Editing a minibinder against an ArsR family regulator

The target is an ArsR family transcription regulator from Lactobacillaceae, or possibly one domain of it.

Target sequence: MENEMDHEMIVKRLAELMPPTDELSRITAIFKALGDPTRARIIYALAVSKLSVGELATGLALTQSNVSHQLTVLKQLKLVVGTRNGRNVHYQLADKHIISIFQQVAAHAEEADN

Starting binder, 79 residues: DEEDEDELELDFEQLHDNLVPQMDPESARALRRAHEAFLPRLRQARRDGDLELLEEIADAGFRAYGAVEEEIARRKAAQ

Predicted structure:
């Protein structure tokens, strides 16, 4: 009886704490996008300054089409925003805490080695 | 956001405008024709609000322009 009630309370508590399915899908999509090395390099570059596609392509030694493609993915997930100036668009991180995700993972990896 | 979709079209215009001057005239004309056929499909998917189709069209466009960009780079490296 006590074990049955304990399990029922655990199940109910898990149901209350679990994010809605659509929110969890958005969260996992963000982590999937951040797991790509090219997109990670773009995020690090944008943490330093606003940059255009041309500046990112030159600075990271990538084609403009590749950079534009990756920025489209990041923009769709609201990780970056573009500001239009004539025919040029300059990109920046939507939230400066985005770089903190990488910093926390790096800190965790260091702790696990110790 | 409608402003974000305008930025996508600008990205493709910039890719096109950057590549055409680096090509022989026949190849430049072919790229122009492909570009002019491509943009209406992108715009239509945007107007329809069909985000999955829009992503598929944009992905195909980036791969196609990327292949051209890489070919030009290969030719320059061989000079």
């Amino acid at each position: 009886m006590e074990n049955e009630m304990d399990h029922e309370m655990i199940v109910k508590r898990l149901a209350e704490l679990m994010p809605p399915t659509d929110e969890l899908s958005r969260i996992t999509a963000i982590f999937k996008a951040l797991g790509d090395p090219t997109r990670a390099r773009i995020i690090y570059a944008l943490a330093v300054s606003k940059l255009s596609v041309g500046e990112l392509a030159t600075g990271l030694a990538l084609t403009q089409s590749n950079v534009s493609h990756q920025l489209t993915v990041l923009k769709q997930l609201k990780l970056v925003v573009g500001t239009r100036n004539g025919r040029n668009v300059h990109y920046q991180l939507a939230d400066k805490h985005i770089i903190s995700i990488f910093q926390q993972v790096a800190a965790h990896a260091e702790e696990a080695d110790n | 956001d409608e402003e974000d979709e305008d930025e996508l079209e600008l990205d493709f215009e910039q890719l096109h405008d950057n590549l055409v001057p680096q090509m022989d005239p026949e190849s430049a004309r072919a790229l122009r024709r492909a570009h002019e056929a491509f943009l209406p499909r992108l715009r239509q998917a945007r107007r329809d609000g069909d985000l999955e189709l829009l992503e598929e069209i944009a992905d195909a466009g980036f791969r196609a322009y990327g292949a051209v960009e890489e070919e030009i780079a290969r030719r320059k490296a061989a000079q």

The site on the target combines a largely helical stretch, Thr63 to Gln76, with the strands and loop from Gly82 to Tyr91. It is mostly polar and includes the basic Lys75, Arg84 and Arg87. The binder meets it with helices 1 and 3. Each mutant is built from and compared with the template, the best design so far. All structures are computed, so every effect on binding is a prediction and not a measurement.

1. The binder bearing K76R is predicted to perform like the template. Neither lysine nor arginine at this helix 3 position keeps a contact with the target, and the charge is conserved. Binder Phe62 picks up a contact with target Thr72, without evident benefit. The edit is not kept.

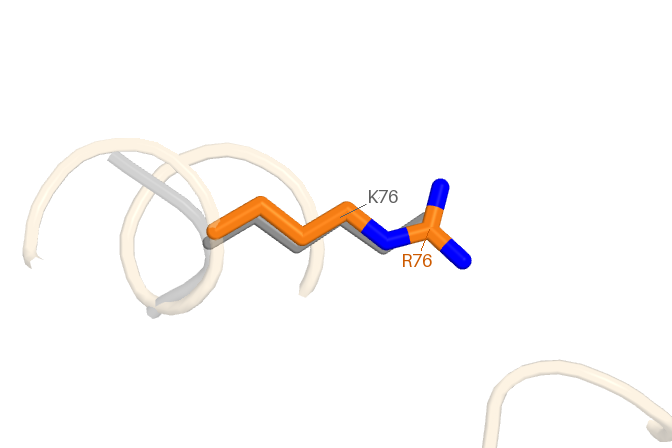
K76R, with no target residue near enough to draw; close-ups show the old side chain in gray, the new in orange and target residues in blue. Here and below, any dashes link polar atoms that lie close in one sampled model; the text follows the consensus of the predictions, so the two can differ.

2. According to the structural model, D11E leaves binding about the same. In helix 1, binder Asp11 rests against target Ser68, whereas the longer glutamate reaches target Val53 and hydrogen bonds to Tyr91. Binder Leu10 also meets target Val89. The new contacts may only offset the old one and the cost of shielding an acid from water. The template stands.

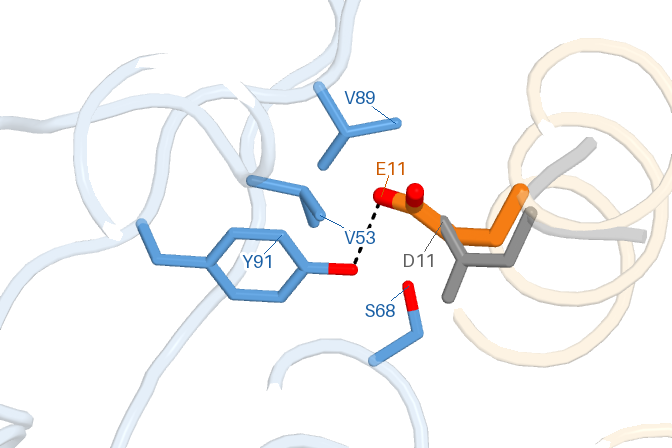
D11E with target Val53, Ser68, Val89 and Tyr91.

3. If D4R, L8M, L15F and E70Q are introduced, binding is expected to weaken sharply. In the template, binder Asp4 makes a backbone hydrogen bond to target Lys75, binder Leu8 grazes target Thr72 and Lys75, and binder Leu15 lies against target Gln64 and Ser65. Binder Glu70 has no lasting partner. The mutant cannot be placed reliably. Arginine may repel the lysine, or phenylalanine may crowd its site, but the causes cannot be separated. All are discarded.

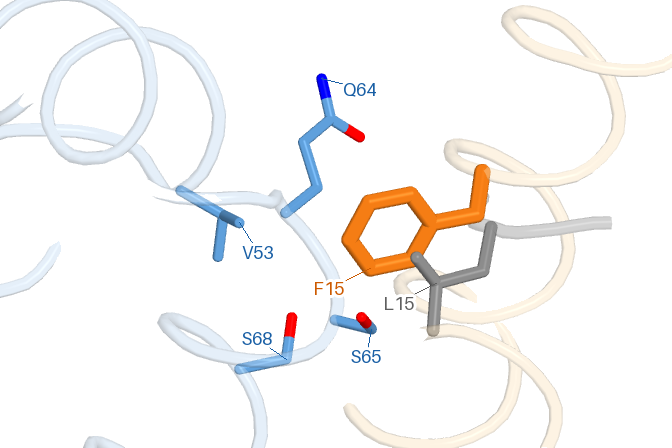
L15F, overlaid on the template's pose, with target Val53, Gln64, Ser65 and Ser68.

4. The E70L mutant's predicted grip is no tighter or looser than before. The helix 3 leucine just brushes target Thr63, where glutamate has no steady contact. Binder Leu10 and Glu69 gain contacts with target Val89 and Gln64 respectively, while binder Asp11 leaves target Ser68. The position seems too peripheral for a hydrophobic side chain to help, and the template is unchanged.

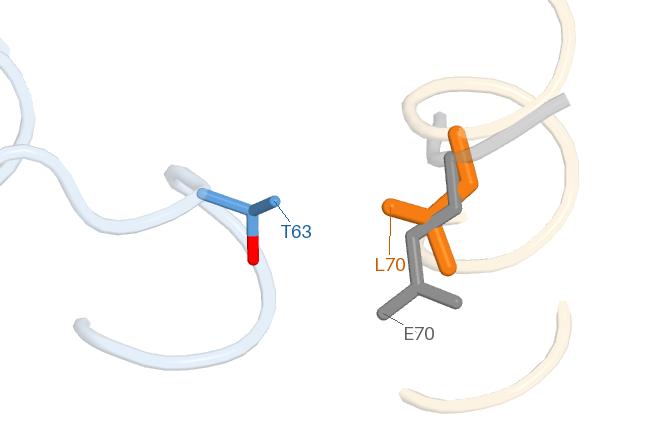
E70L with target Thr63.

5. The binder bearing D11L is predicted to outperform the template by a wide margin. Leucine sits against target Ser68, as aspartate does. A turn away, binder Glu7 leaves target Gly82, settles against target Lys75 and Tyr91, and hydrogen bonds to that tyrosine. Since aspartate and glutamate fare alike at position 11, the gain plausibly comes from replacing a charge with a nonpolar group that sheds water more easily. D11L enters the template.

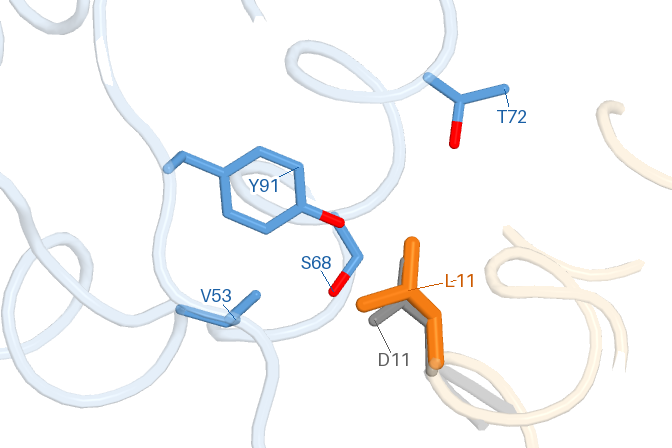
D11L with target Val53, Ser68, Thr72 and Tyr91.

6. In the model, Q14N, P40A, E55F and D59S together increase binding. Binder Asn14 keeps glutamine's hydrogen bond to the backbone of target Arg87 and also bonds to its side chain. In helix 3, Phe55 trades glutamate's hydrogen bond to target Gln76 for packing against target Thr72 and Gln76, while Ser59 preserves aspartate's bond to target His69. Position 40, in helix 2, stays off the interface. Binder Gly66 gains a backbone hydrogen bond to target Ser65, and binder Glu69 loses packing against target Thr63 and Gln64. Asn14 and Phe55 are plausible contributors, though neither is isolated. All four edits carry forward.

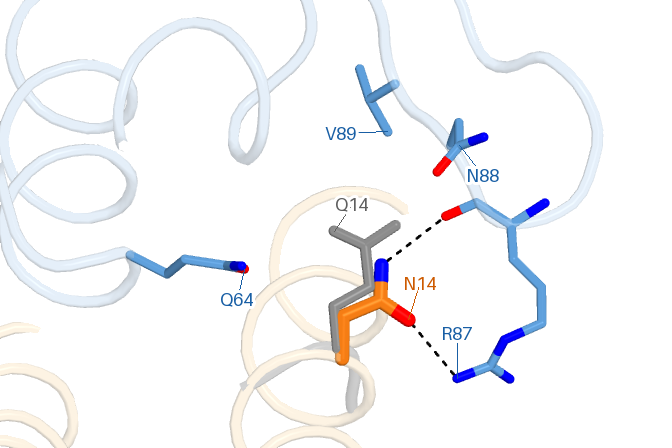
Q14N with target Gln64, Arg87, Asn88 and Val89.

7. If F62H is introduced, predicted binding weakens greatly. Binder Phe62, in helix 3, spreads across Ser68, His69 and Thr72 of the target helix. With histidine, the model finds no dependable binding arrangement. As this is the only edit, the loss belongs to it, and the likely reason is that a smaller, more polar ring covers this surface poorly. Phe62 stays.

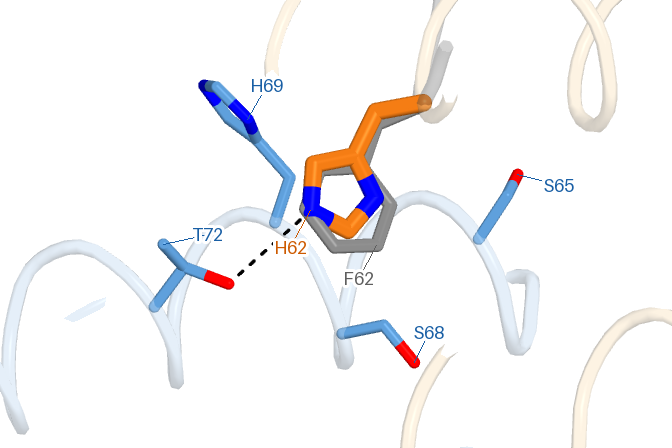
F62H with target Ser65, Ser68, His69 and Thr72.

8. With Y65F and E69N, the modelled grip is far looser than before. Binder Tyr65 only skims target Ser65, whereas binder Glu69 hydrogen bonds to target Thr63 and to the side chain and backbone of Ser65. The mutant's placement is uncertain. A carboxylate suits the exposed backbone amides at the start of a helix, and the shorter, neutral asparagine may be a poor substitute, although losing the tyrosine hydroxyl could also matter. Neither edit is kept.

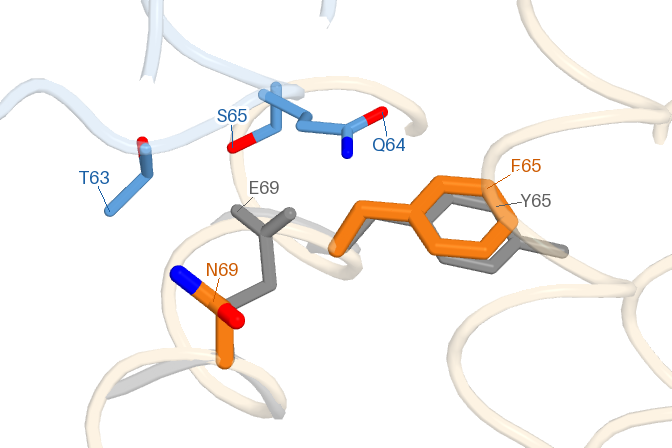
E69N and Y65F, overlaid on the template's pose, with target Thr63, Gln64 and Ser65.

9. The binder bearing F55H and E69T is predicted to fall far short of the template. The edits remove the phenyl ring covering target Thr72 and Gln76 and the carboxylate bonded to target Thr63 and Ser65, and no trustworthy complex emerges. Threonine probably lacks the reach and charge of binder Glu69. That agrees with mutant 8, but again a second edit could share the blame. The template stands.

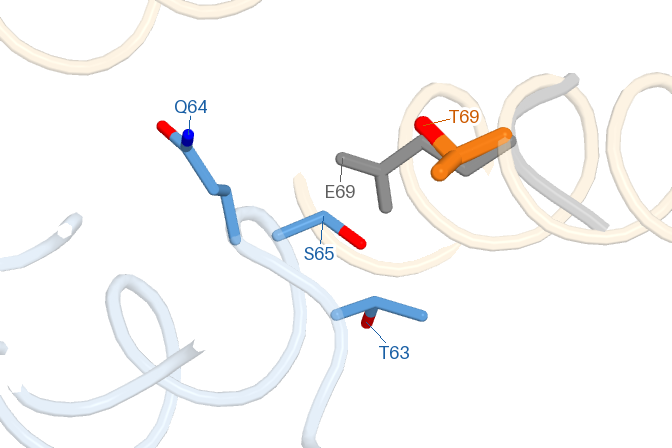
E69T, overlaid on the template's pose, with target Thr63, Gln64 and Ser65.

10. According to the model, L10F with N14Q decreases binding. Binder Leu10 leans on target Arg84 and Arg87, and phenylalanine extends this to target Asn88 and Val89. However, binder Gln14 holds only the backbone of target Arg87, losing asparagine's bond to the side chain, and binder Leu11 parts from target Ser68. The lost bond or the ring's bulk may outweigh the broader contact. Both edits are dropped.

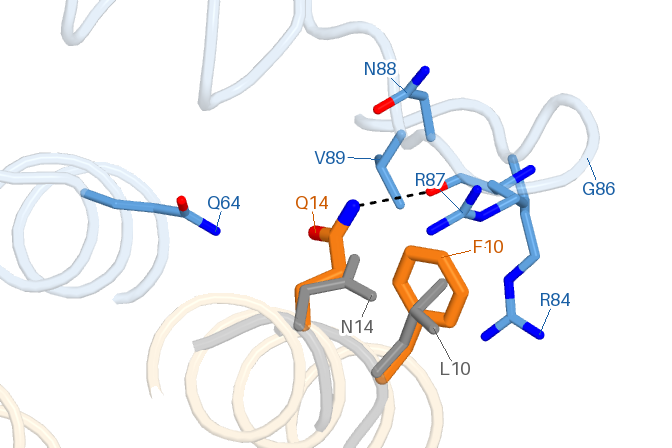
L10F and N14Q with target Gln64, Arg84, Gly86, Arg87, Asn88 and Val89.

11. If G66D and E70R are introduced into helix 3, binding is expected to improve. Binder Asp66 retains glycine's backbone hydrogen bond to target Ser65 and adds a bond to target Thr63, which binder Arg70, unlike the glutamate, lightly touches. Binder Tyr65 gains a backbone hydrogen bond to target Ser65, and binder Glu69 shifts its packing from that serine to target Thr63 and Gln64. Binder Leu11 loses contact with target Ser68. A fuller polar network at the start of the target helix may explain the gain, though neither edit is tested alone. Both join the template.

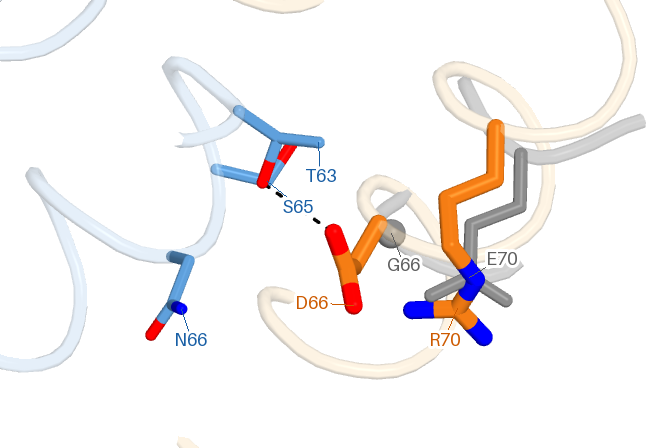
G66D and E70R with target Thr63, Ser65 and Asn66.

12. The R47D mutant's computed grip is about as tight as before. Neither side chain at this helix 2 position engages the target, which probably explains why even a charge reversal matters so little. The template keeps Arg47.

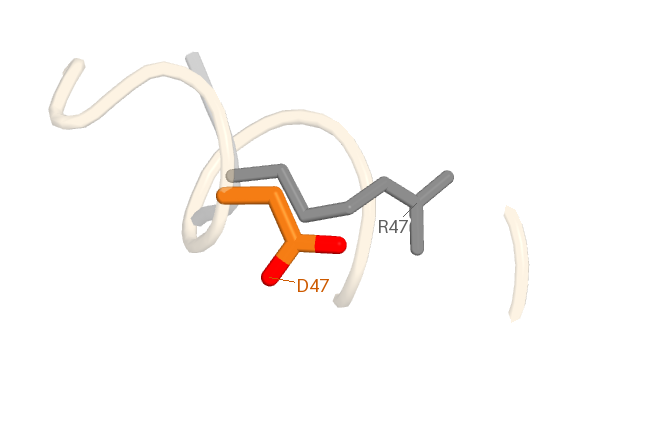
R47D, with no target residue close enough to show.

13. The binder bearing N14D, L15T, D17E and F62T is predicted to underperform the template severely. In the template, binder Asn14 hydrogen bonds to target Arg87, binder Asp17 forms a salt bridge with it, and binder Leu15 and Phe62 cover the target helix. The mutant has no well-defined docking. Given mutant 7, losing the Phe62 ring may be enough to explain this, so the other edits cannot be judged individually. None is retained.

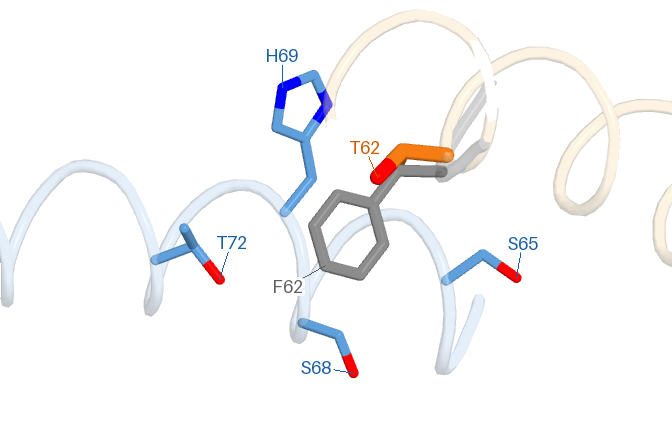
F62T, overlaid on the template's pose, with target Ser65, Ser68, His69 and Thr72.

14. In the structural model, D4S with Y65H greatly decreases binding. Binder Asp4 lies against target Lys75 in a salt bridge, and binder Tyr65 has a backbone hydrogen bond to target Ser65. The mutant cannot be positioned with confidence. Serine cannot supply the charge pair, and histidine may support the local packing less well than tyrosine. Either or both could be responsible, and the template is unchanged.

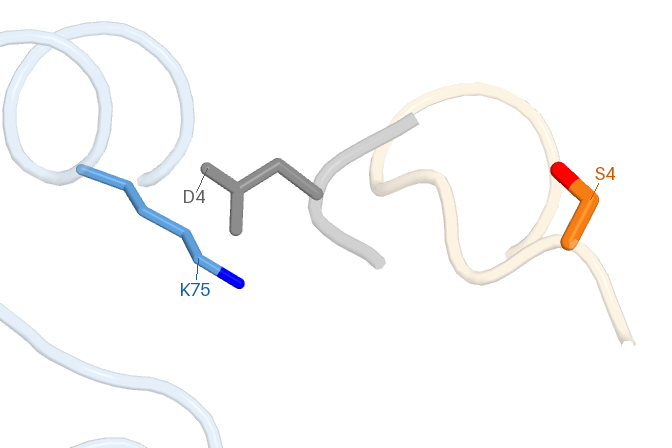
D4S, overlaid on the template's pose, with target Lys75.

15. If L15I and L51A are introduced, predicted binding stays about the same. Binder Ile15 meets target Gln64 and Ser65 as leucine does, and position 51 in helix 3 has no stable target contact either way. Binder Leu11 regains target Ser68, while binder Phe55 leaves target Gln76 and binder Tyr65 and Asp66 lose their backbone bonds to target Ser65. These shifts may be minor or may cancel. The edits are not adopted.

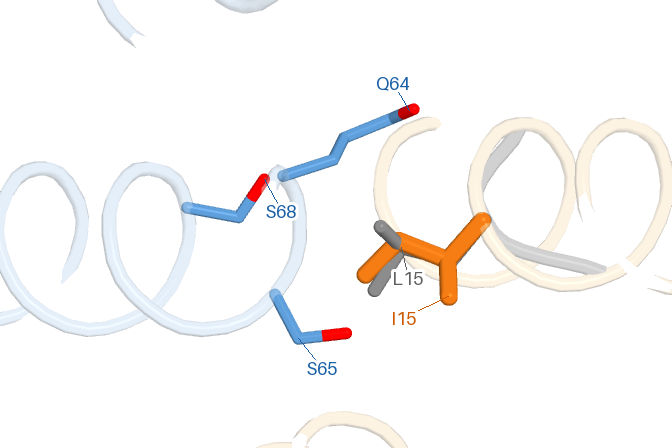
L15I with target Gln64, Ser65 and Ser68.

16. With N14Q, S59D, D66G and R70E, the predicted grip is looser than before. Each edit restores a starting residue. Binder Gln14 loses the bond to the side chain of target Arg87, binder Gly66 loses the bond to target Thr63, and binder Glu70 no longer touches that threonine. Binder Asp59 still bonds to target His69. Binder Tyr65 also gives up its backbone bond to target Ser65, and binder Glu69 its packing against target Gln64. Thinner hydrogen bonding is a reasonable explanation, consistent with mutants 10 and 11. The template stands.

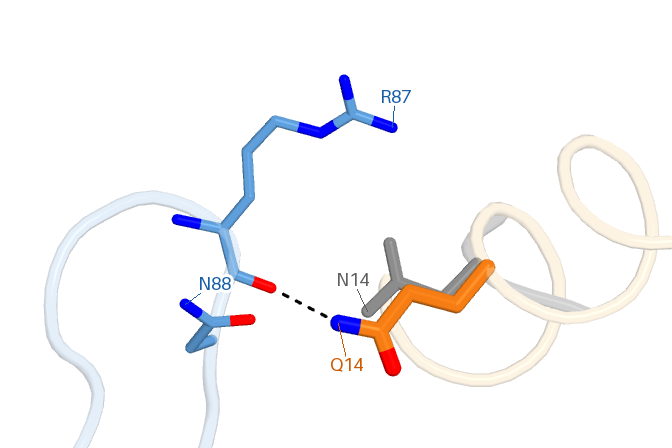
N14Q with target Arg87 and Asn88.

17. The binder bearing L15I and I72V is predicted to match the template. Binder Ile15 again takes leucine's place against target Gln64 and Ser65, while binder position 72, in helix 3, has no steady partner before or after. Binder Leu11 recovers target Ser68, and the backbone bonds from binder Tyr65 and Asp66 to target Ser65 lapse. Position 15 appears to accept either aliphatic isomer. Neither edit is kept.

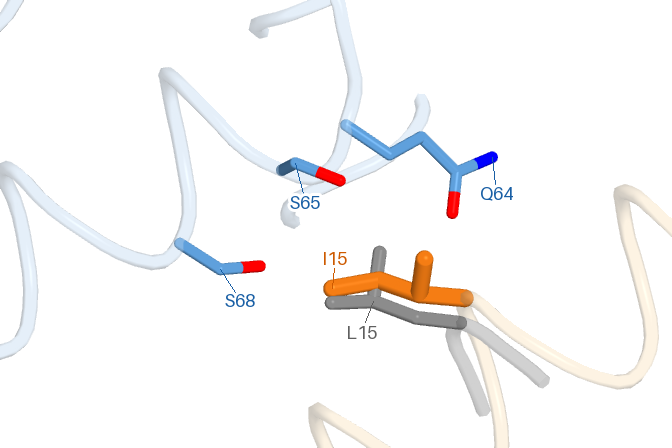
L15I beside target Gln64, Ser65 and Ser68.

The best design overall is mutant 11, which carries D11L, Q14N, P40A, E55F, D59S, G66D and E70R. It is predicted to bind far better than the starting design, and its interface is modelled with confidence.

Final sequence: DEEDEDELELLFENLHDNLVPQMDPESARALRRAHEAFLARLRQARRDGDLELLFEIASAGFRAYDAVEREIARRKAAQ

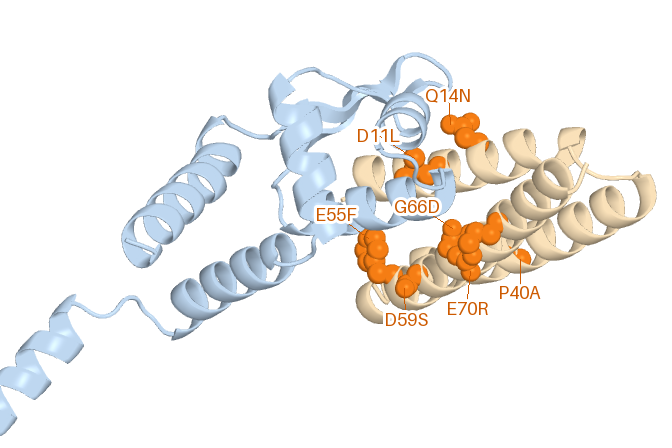
The whole final complex, with the target in pale blue, the binder in pale orange and side chains that differ from the start as orange spheres.

Along binder helix 1, the predictions favor acids facing the target's basic residues: Asp4 and Glu7 for target Lys75, and Asp17 for target Arg87. That arginine also takes hydrogen bonds from the short amide of binder Asn14 and, with target Arg84, supports binder Leu10. Binder position 11 strongly prefers leucine to an acid, the only gain traced to a single edit, even though it has no steady target contact in the final model. Position 15 accepts leucine or isoleucine.

Along binder helix 3, the predictions favor Phe62 over target Ser68, His69 and Thr72. Evidence from combined edits also supports binder Phe55 against target Thr72 and Gln76, and binder Tyr65, Asp66 and Glu69 around target Thr63 to Ser65. Serine or aspartate at binder position 59 can bond to target His69. The clearest thing to avoid is histidine in place of binder Phe62. Shortening binder Glu69, replacing Asp4 or Tyr65, and lengthening Asn14 all accompany predicted losses, though never as lone edits, while edits made solely away from the interface bring no predicted gain.